The target is the DUF4440 domain-containing protein from Fistulina hepatica ATCC 64428.

Target sequence: MSSDAAAKWIHTYNDLMNKKDMEKLLEFGILENTVISFMNDEQHGKAAIIARWQENSQHFVSHTTEITHIDVVGKTAYAHGIGKAVLKVDPTNEIIGKSLAVFEFMDDKFELGVSKLVRLSIFTDTFDVFSKILAAKLKA

Starting minibinder: GRKISAEEEKADKEKAAALLEKIAELRRNPEKTTKEEIEAAEQAFMDAMKVALKKHKAAGREKFARKLRDGIDFMNSKSSSGYGSMKIMADPL

Co-folded model of the target and the binder:
């Protein structure tokens, strides 16, 4: 059933993301013209996606997402998750938050390593992360 | 221009960071926090940032003034996801 295949695809993608295996992640699911957005901030294509990931990752001791629910409609999947993050500037505290990731695929086949993303849109409340980083910048 | 001592500069830095952390704390406890409390904390942060910005800019402390401007822009975005928020992530500490 296509929703089972989409869930397997998305869990595989998420596992690569959590392991921070960017090379395999890009090969697995990303096209040269894939758009990834984080709220209103968009990265167009692999080079921009890599650059933004490197810029953001510098701040974390750890950052993982647990997928809690997936709904599939045509070529689009809606993955609900719980994110857990530990910042280098505040390493004794874990930030926990809900997230929604909208996976827009090139096809509705959801084949591992074959089906790729046209767009991935991530929605989450980033205030705690950004405010802690800003506070550290203000004090430095 | 008025000189700013190292002690005064440190106090301004710590005050700005503490006010920002207060806003974050209130937001983490929505069941215990009213809209009015959050807005008051945001206003206190903005007031302190603007006062410090004028003072440090007039004193020629351009690096700290820029950080204060970044904080003002972050809070004004309200979305936490705008261009100003992503600039915070891109720059090193």

The structures and binding effects described here, however plausible, are computed predictions rather than measurements.

The first trial examines R27K+D70I+A90I. Binder Arg27, on helix 1, forms a salt bridge with target Asp125 and packs against Phe127; Asp70 has no steady contact, and Ala90 grazes target Arg52, Glu55 and Gln58. Predicted binding is diminished, so the starting design remains the baseline. The pose shifts, Lys27 lacks the salt bridge, and neither isoleucine finds much to hold. Lysine's shorter reach may be part of the problem.

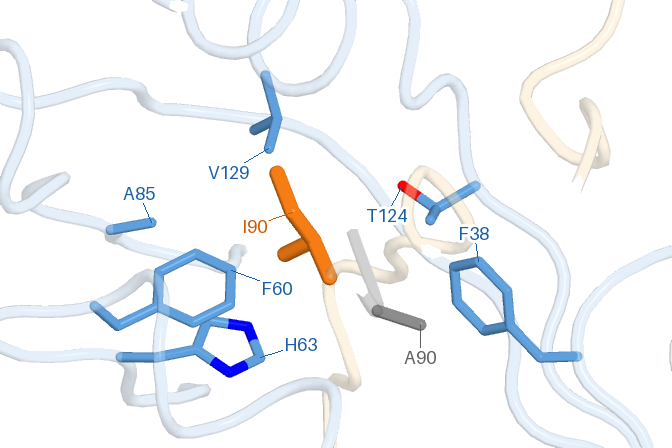
A90I near target Phe38, Phe60 and Val129, with the old binder laid onto the new pose; in close-ups the old side chain is gray, the new one orange and the target blue. Throughout, dashed lines are the polar contacts of just the one model drawn; the text goes by what most predictions agree on, which may be fewer bonds.

Next comes G71Y+S80I, on helix 3, where binder Gly71 brushes target Leu134 and Ser80 hydrogen-bonds to Thr126. The variant's predicted affinity is far lower than the baseline's. No reliable pose emerges, so I can only suppose that tyrosine crowds the interface or that the serine's hydroxyl is missed.

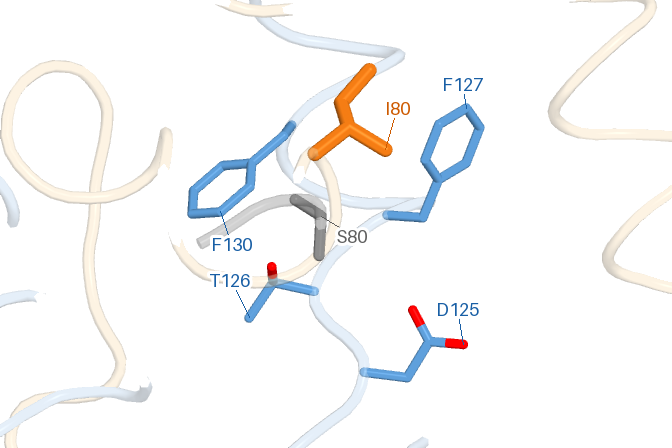
S80I beside target Asp125, Thr126, Phe127 and Phe130.

D91E+L93I alters the binder's tail. Asp91 lightly touches target His59 and Lys137, while Leu93 rests on Val89, Ala136 and Lys137. Swapped into the baseline, the pair boosts predicted binding and is carried forward. Ile93 keeps the same partners, but the main chain of Glu91 now hydrogen-bonds to target His59 and Lys137, and that of Ala90 to Gln58. The gain probably reflects a better-seated tail backbone.

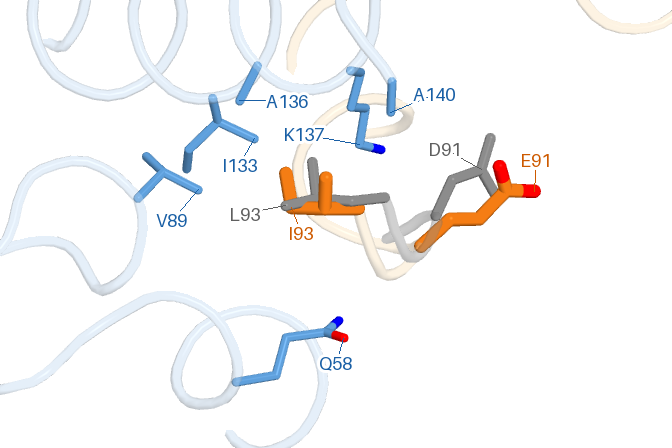
L93I and D91E with target Gln58, Val89, Ala136 and Lys137.

K13Q+E91L changes that newly bonded Glu91 along with binder Lys13, which lies against target Leu138 and Lys139 and bonds to the Ala140 backbone. The prediction here is affinity-reducing. Gln13 bonds to the target's Leu138 backbone instead, Leu91 loses both hydrogen bonds, and the pose shifts. Disturbing anchors at both ends of the binder may let it slide.

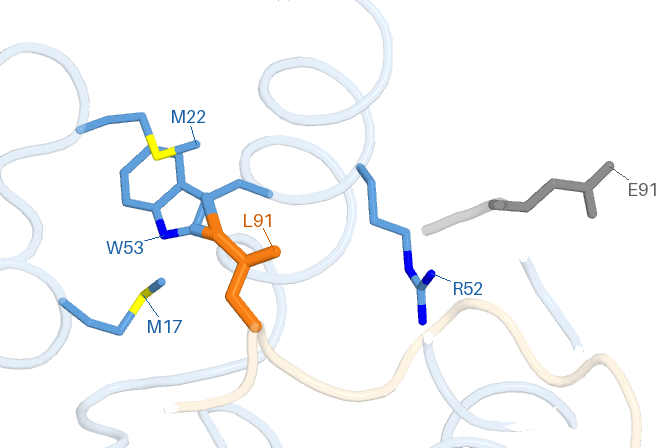
E91L near target Met17, Met22, Arg52 and Trp53, with the old binder laid onto the new pose.

Now consider M89A+P92S+I93L. Binder Met89, on helix 4, nestles among target Asn56, His59, Phe60, Phe130 and Ile133; Pro92 skims Gln58, His59 and Lys137, and Ile93 touches Val89, Ala136 and Lys137. Computed binding is greatly diminished. There is no trustworthy pose, but the starting design tolerated Leu93, so I suspect the cavity left by methionine, perhaps compounded by a looser tail without proline.

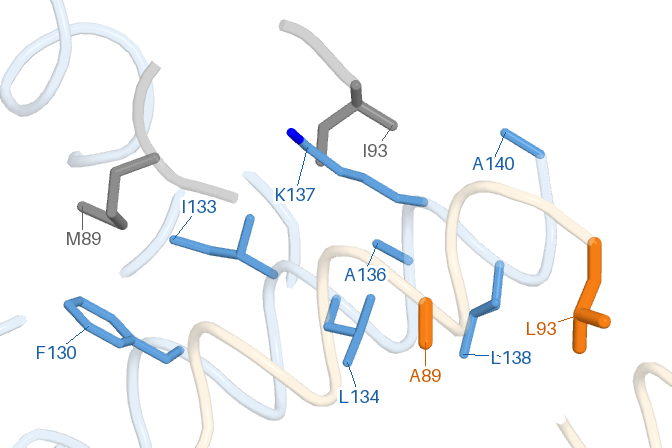
M89A and I93L near target Phe130, Ile133 and Lys137, with the variant laid onto the earlier pose.

R27M+I88V+I93L makes the same tail mutation, replaces the Arg27 that pairs with target Asp125, and trims binder Ile88, which packs on target Ile133 and Leu134. Affinity is expected to be far lower. Again the model cannot place the binder with confidence; losing both a charge pair and hydrophobic bulk is a plausible cause.

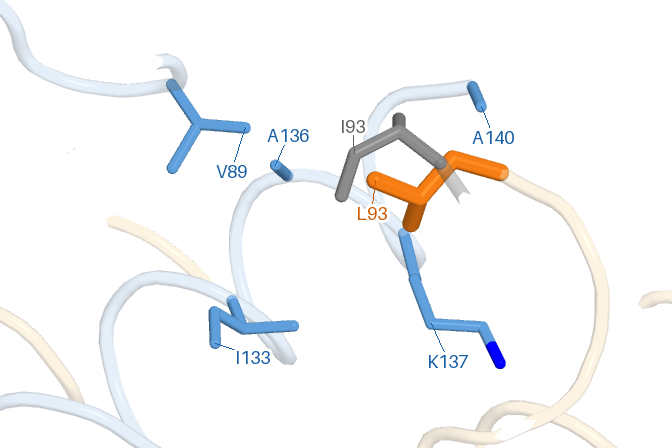
I93L among target Val89, Ile133, Ala136 and Lys137.

In A17S+L20I+S81G, binder Ala17 faces target Ala135 and Lys139, and Leu20 faces Ser131, Leu134 and Ala135. Loop residue Ser81 touches target Met39 and bonds to the Phe38 backbone. The change boosts modelled binding and becomes the baseline. Ser17 adds a hydrogen bond to the target's Ala135 backbone, Ile20 keeps leucine's partners, and Gly81 nearly lets go. Binder Ala16 also meets target Leu138. A small hydroxyl seems to suit the close approach at position 17, though the three mutations share the credit.

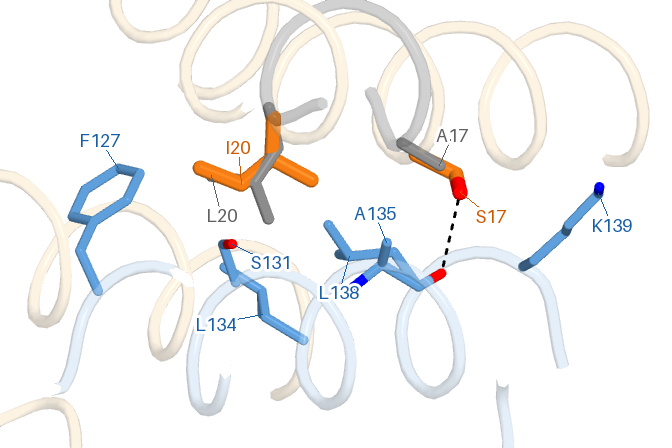
L20I and A17S against target Ser131, Leu134, Ala135 and Lys139.

I23V+S85A+A90R follows. Binder Ile23 touches target Phe127, Ser85 touches Phe130, and Ala90 sits loosely by Glu55 and Gln58. The trial reads as roughly affinity-neutral in the prediction, and the baseline stands. Both smaller residues keep their aromatic partners. Arg90 leans on target Glu55 but nears the positive Arg52, so attraction and repulsion may cancel.

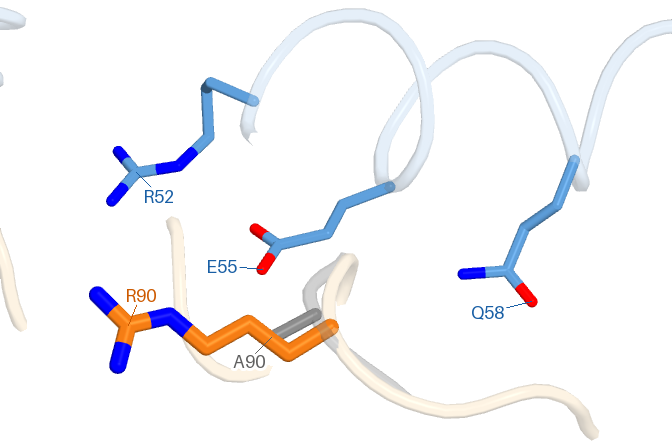
A90R with target Arg52, Glu55 and Gln58.

I23V+A24V+A90R repeats two of those mutations, keeps Ser85, and enlarges binder Ala24, which touches target Phe127. Predicted binding is enhanced, and all three are carried forward. Val24 packs on target Asp128, Arg27 gains a second salt bridge to that aspartate, and Arg90, still near Arg52, now pairs with Asp41. The difference from the previous trial lies in having Val24, retaining Ser85, or both, and the added charge pairs likely help.

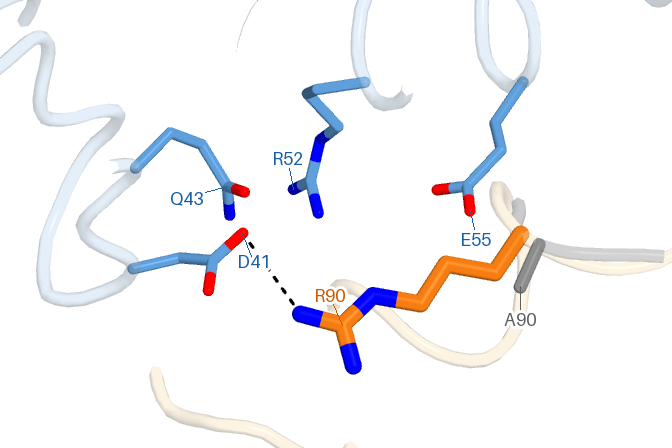
A90R with target Asp41, Gln43, Arg52 and Glu55.

With L68T+M75E+K87E, binder Met75 starts against target Phe127, while Leu68 and Lys87 only brush Leu138 and Lys137, respectively. The variant's computed affinity is much lower. No convincing pose is found. A carboxylate would be a poor neighbor for the phenyl ring, and threonine may unsettle helix 3.

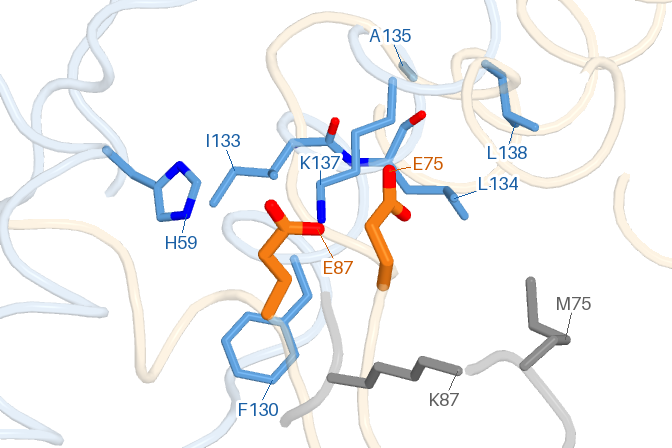
K87E and M75E near target Phe130, Leu134 and Lys137, with the variant laid onto the earlier pose.

G81L+R90L+E91M replaces binder Gly81, barely in touch with target Met39 and Asn40; Arg90, paired with Asp41; and Glu91, bonded to His59 and Lys137. Introduced into the baseline, it severely impairs predicted binding. The pose shifts, with Leu81 on target Met39 and Asn40, Leu90 on Phe38 and Val129, and Met91 on Trp53. These greasy contacts apparently fail to repay the lost polar anchors.

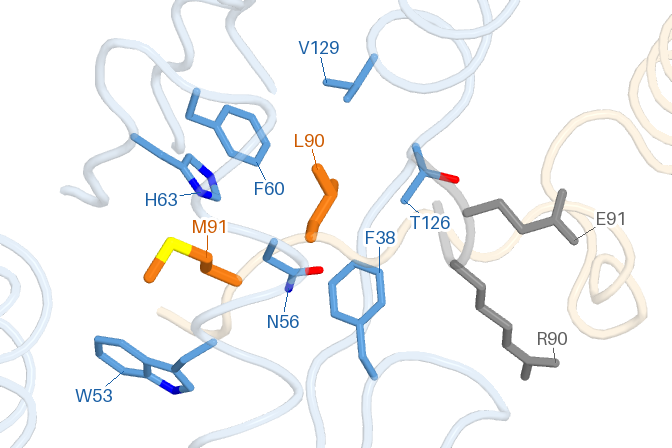
R90L and E91M near target Phe38, Trp53, Asn56 and Val129, with the old binder laid onto the new pose.

For I88T+P92N, binder Ile88 by now covers target Phe130, Ile133 and Leu134, and Pro92 still skims Gln58, His59 and Lys137. The model marks this pair as affinity-reducing. Thr88 holds no steady contact, Asn92 just grazes target Lys137, and binder Met89 loses contacts too. Threonine is probably too small and polar for this patch.

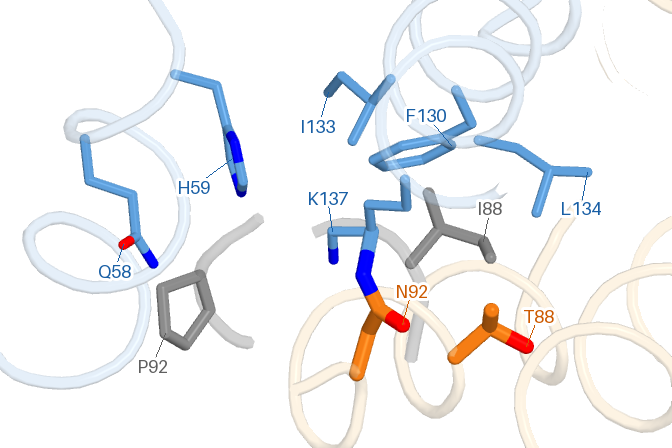
I88T and P92N near target His59, Phe130, Ile133 and Leu134.

Next we examine I20Y+F45W+K67M. Binder Ile20 packs on target Ser131 and Ala135, Phe45 of helix 2 rests on Leu138, and Lys67 bonds to the Lys137 and Ala140 backbone. Modelled binding is sharply diminished. Tyr20 and Trp45 both reach target Leu134, but binder Ser17 loses its hold, and Met67 cannot donate lysine's hydrogen bonds. The larger rings may wedge helix 1 away.

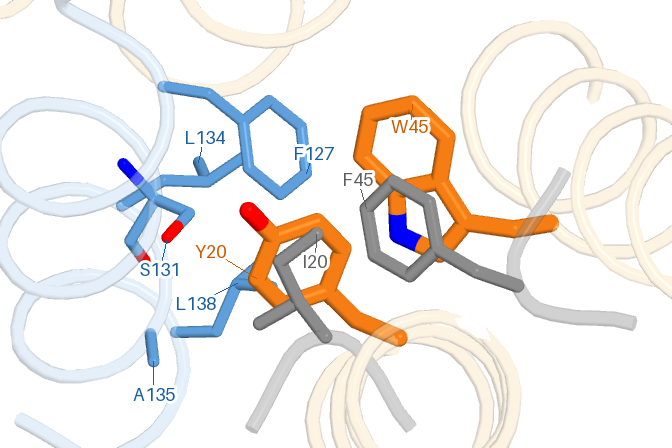
I20Y and F45W against target Ser131, Leu134, Ala135 and Leu138.

F64Q+M89L changes binder Phe64, which grazes target Leu138, and Met89, in its pocket between target Phe60 and Phe130. Affinity appears lower than the baseline's in the prediction. Gln64 remains peripheral, while Leu89 stops packing on target His59, Phe60 and Ile133. Branched leucine seems unable to reach as far as flexible methionine.

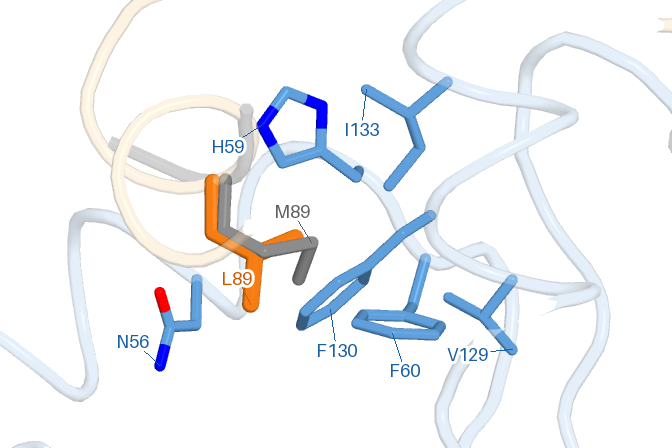
M89L among target Asn56, His59, Phe60, Phe130 and Ile133.

R27E+L68I+I88L involves binder Arg27, paired with target Asp125 and Asp128; Leu68, brushing Leu138; and Ile88, on Phe130, Ile133 and Leu134. Placed in the baseline, it strongly impairs computed binding. Glu27 forfeits both salt bridges, Leu88 loses target Ile133, and Ile68 stays marginal. An acid beside two aspartates is the likeliest liability.

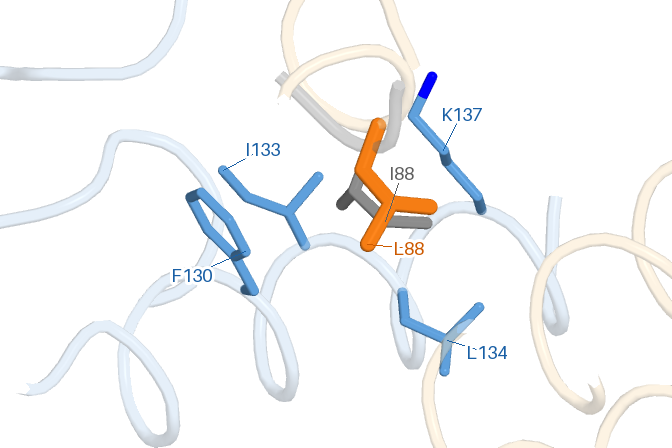
I88L against target Phe130, Ile133, Leu134 and Lys137.

In V23S+F45L+K67Y, binder Val23 touches target Phe127, Phe45 touches Leu138, and Lys67 bonds to the backbone at the target's C-terminal end. The forecast is strongly affinity-reducing. Ser23 hardly reaches its partner, Leu45 has no steady contact, and Tyr67 packs on target Lys137 without the hydrogen bonds. Lysine's amine probably suits the carbonyls exposed where that helix ends.

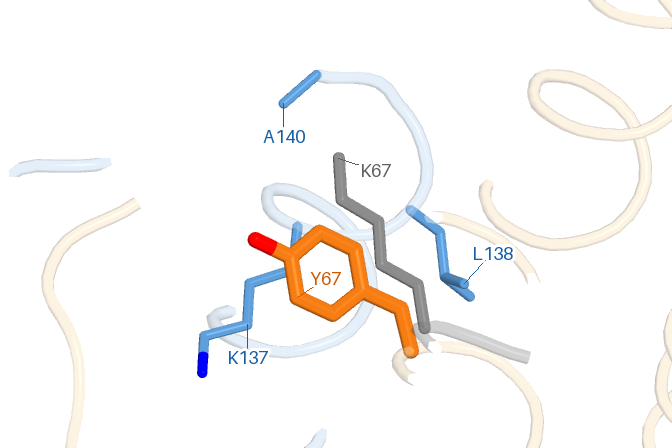
K67Y beside target Lys137, Leu138 and Ala140.

Here E21D+V24I+M75R is examined. Binder Glu21 pairs with target Lys132 and touches Ala135, Val24 lies on Asp128, and Met75 on Phe127. Predicted binding is greatly diminished. Asp21 retains the salt bridge but not the packing, Ile24 moves to target Ser131 and Lys132, and Arg75 makes no lasting contact. As with glutamate earlier, a charge at position 75 may be a poor substitute for hydrophobic cover.

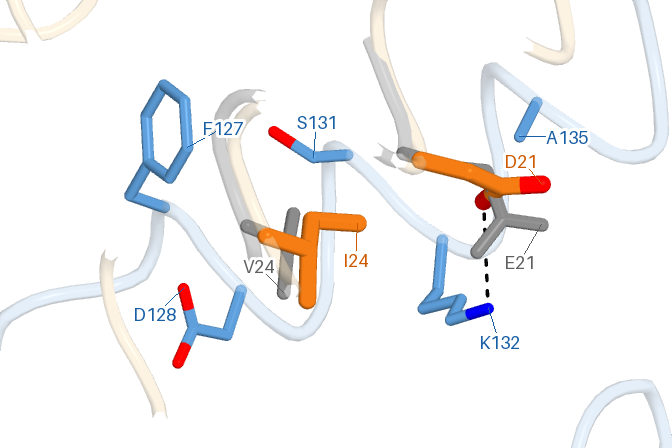
V24I and E21D near target Asp128, Ser131, Lys132 and Ala135.

G71F+K78I+G82N replaces binder Gly71, just touching target Leu134; Lys78, lying on Phe127; and Gly82, grazing Asn40. Expected affinity is far below the baseline's. Ile78 and Asn82 keep similar contacts, and Phe71 spreads over target Ser131, Leu134, Ala135 and Leu138. Yet binder Lys13 and Ser17 lose their bonds to the target backbone, suggesting that a ring here displaces helix 1, which would also fit the tyrosine result.

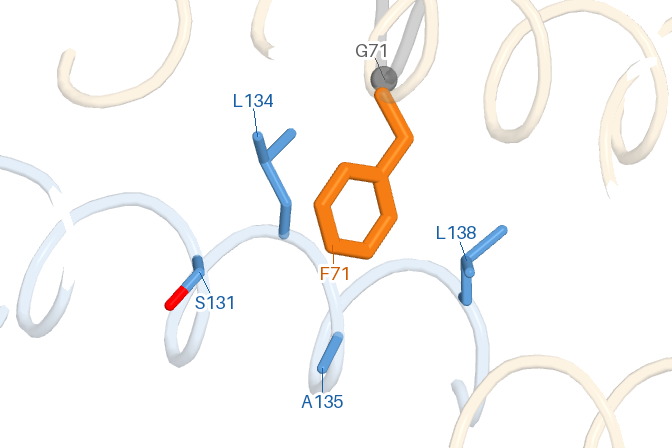
G71F against target Ser131, Leu134, Ala135 and Leu138.

The best design overall comes from the ninth trial and carries A17S+L20I+I23V+A24V+S81G+A90R+D91E+L93I. Its interface is confidently modelled, and it is predicted to bind far better than the starting design.

Final minibinder: GRKISAEEEKADKEKASALIEKVVELRRNPEKTTKEEIEAAEQAFMDAMKVALKKHKAAGREKFARKLRDGIDFMNSKSSGGYGSMKIMREPI

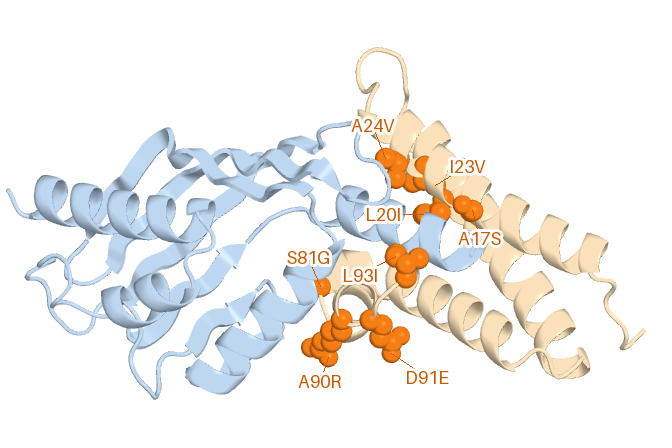
The final complex, with the target pale blue, the binder pale orange and side chains that differ from the start as orange spheres.

The predictions favor a binder that covers the hydrophobic face of the target's C-terminal helix, although the grouped mutations leave each position's share uncertain. On the binder, that means Val23, Phe74 and Met75 around target Phe127, Phe45 and Met49 on Leu138, branched Ile88 over Phe130, Ile133 and Leu134, and long Met89 reaching toward His59 and Phe60.

Around this core they favor polar anchors: binder Arg27 for target Asp125 and Asp128, Arg90 for Asp41, Glu21 for Lys132, and Lys13, Ser17 and Lys67 for the backbone near the helix end. The binder's tail does best with Glu91, its main chain bonded to target His59 and Lys137. The things to avoid are aromatic bulk at binder positions 20 and 71, charge at 75, smaller or reshaped side chains at 88 and 89, and trading polar anchors for extra hydrophobic contact.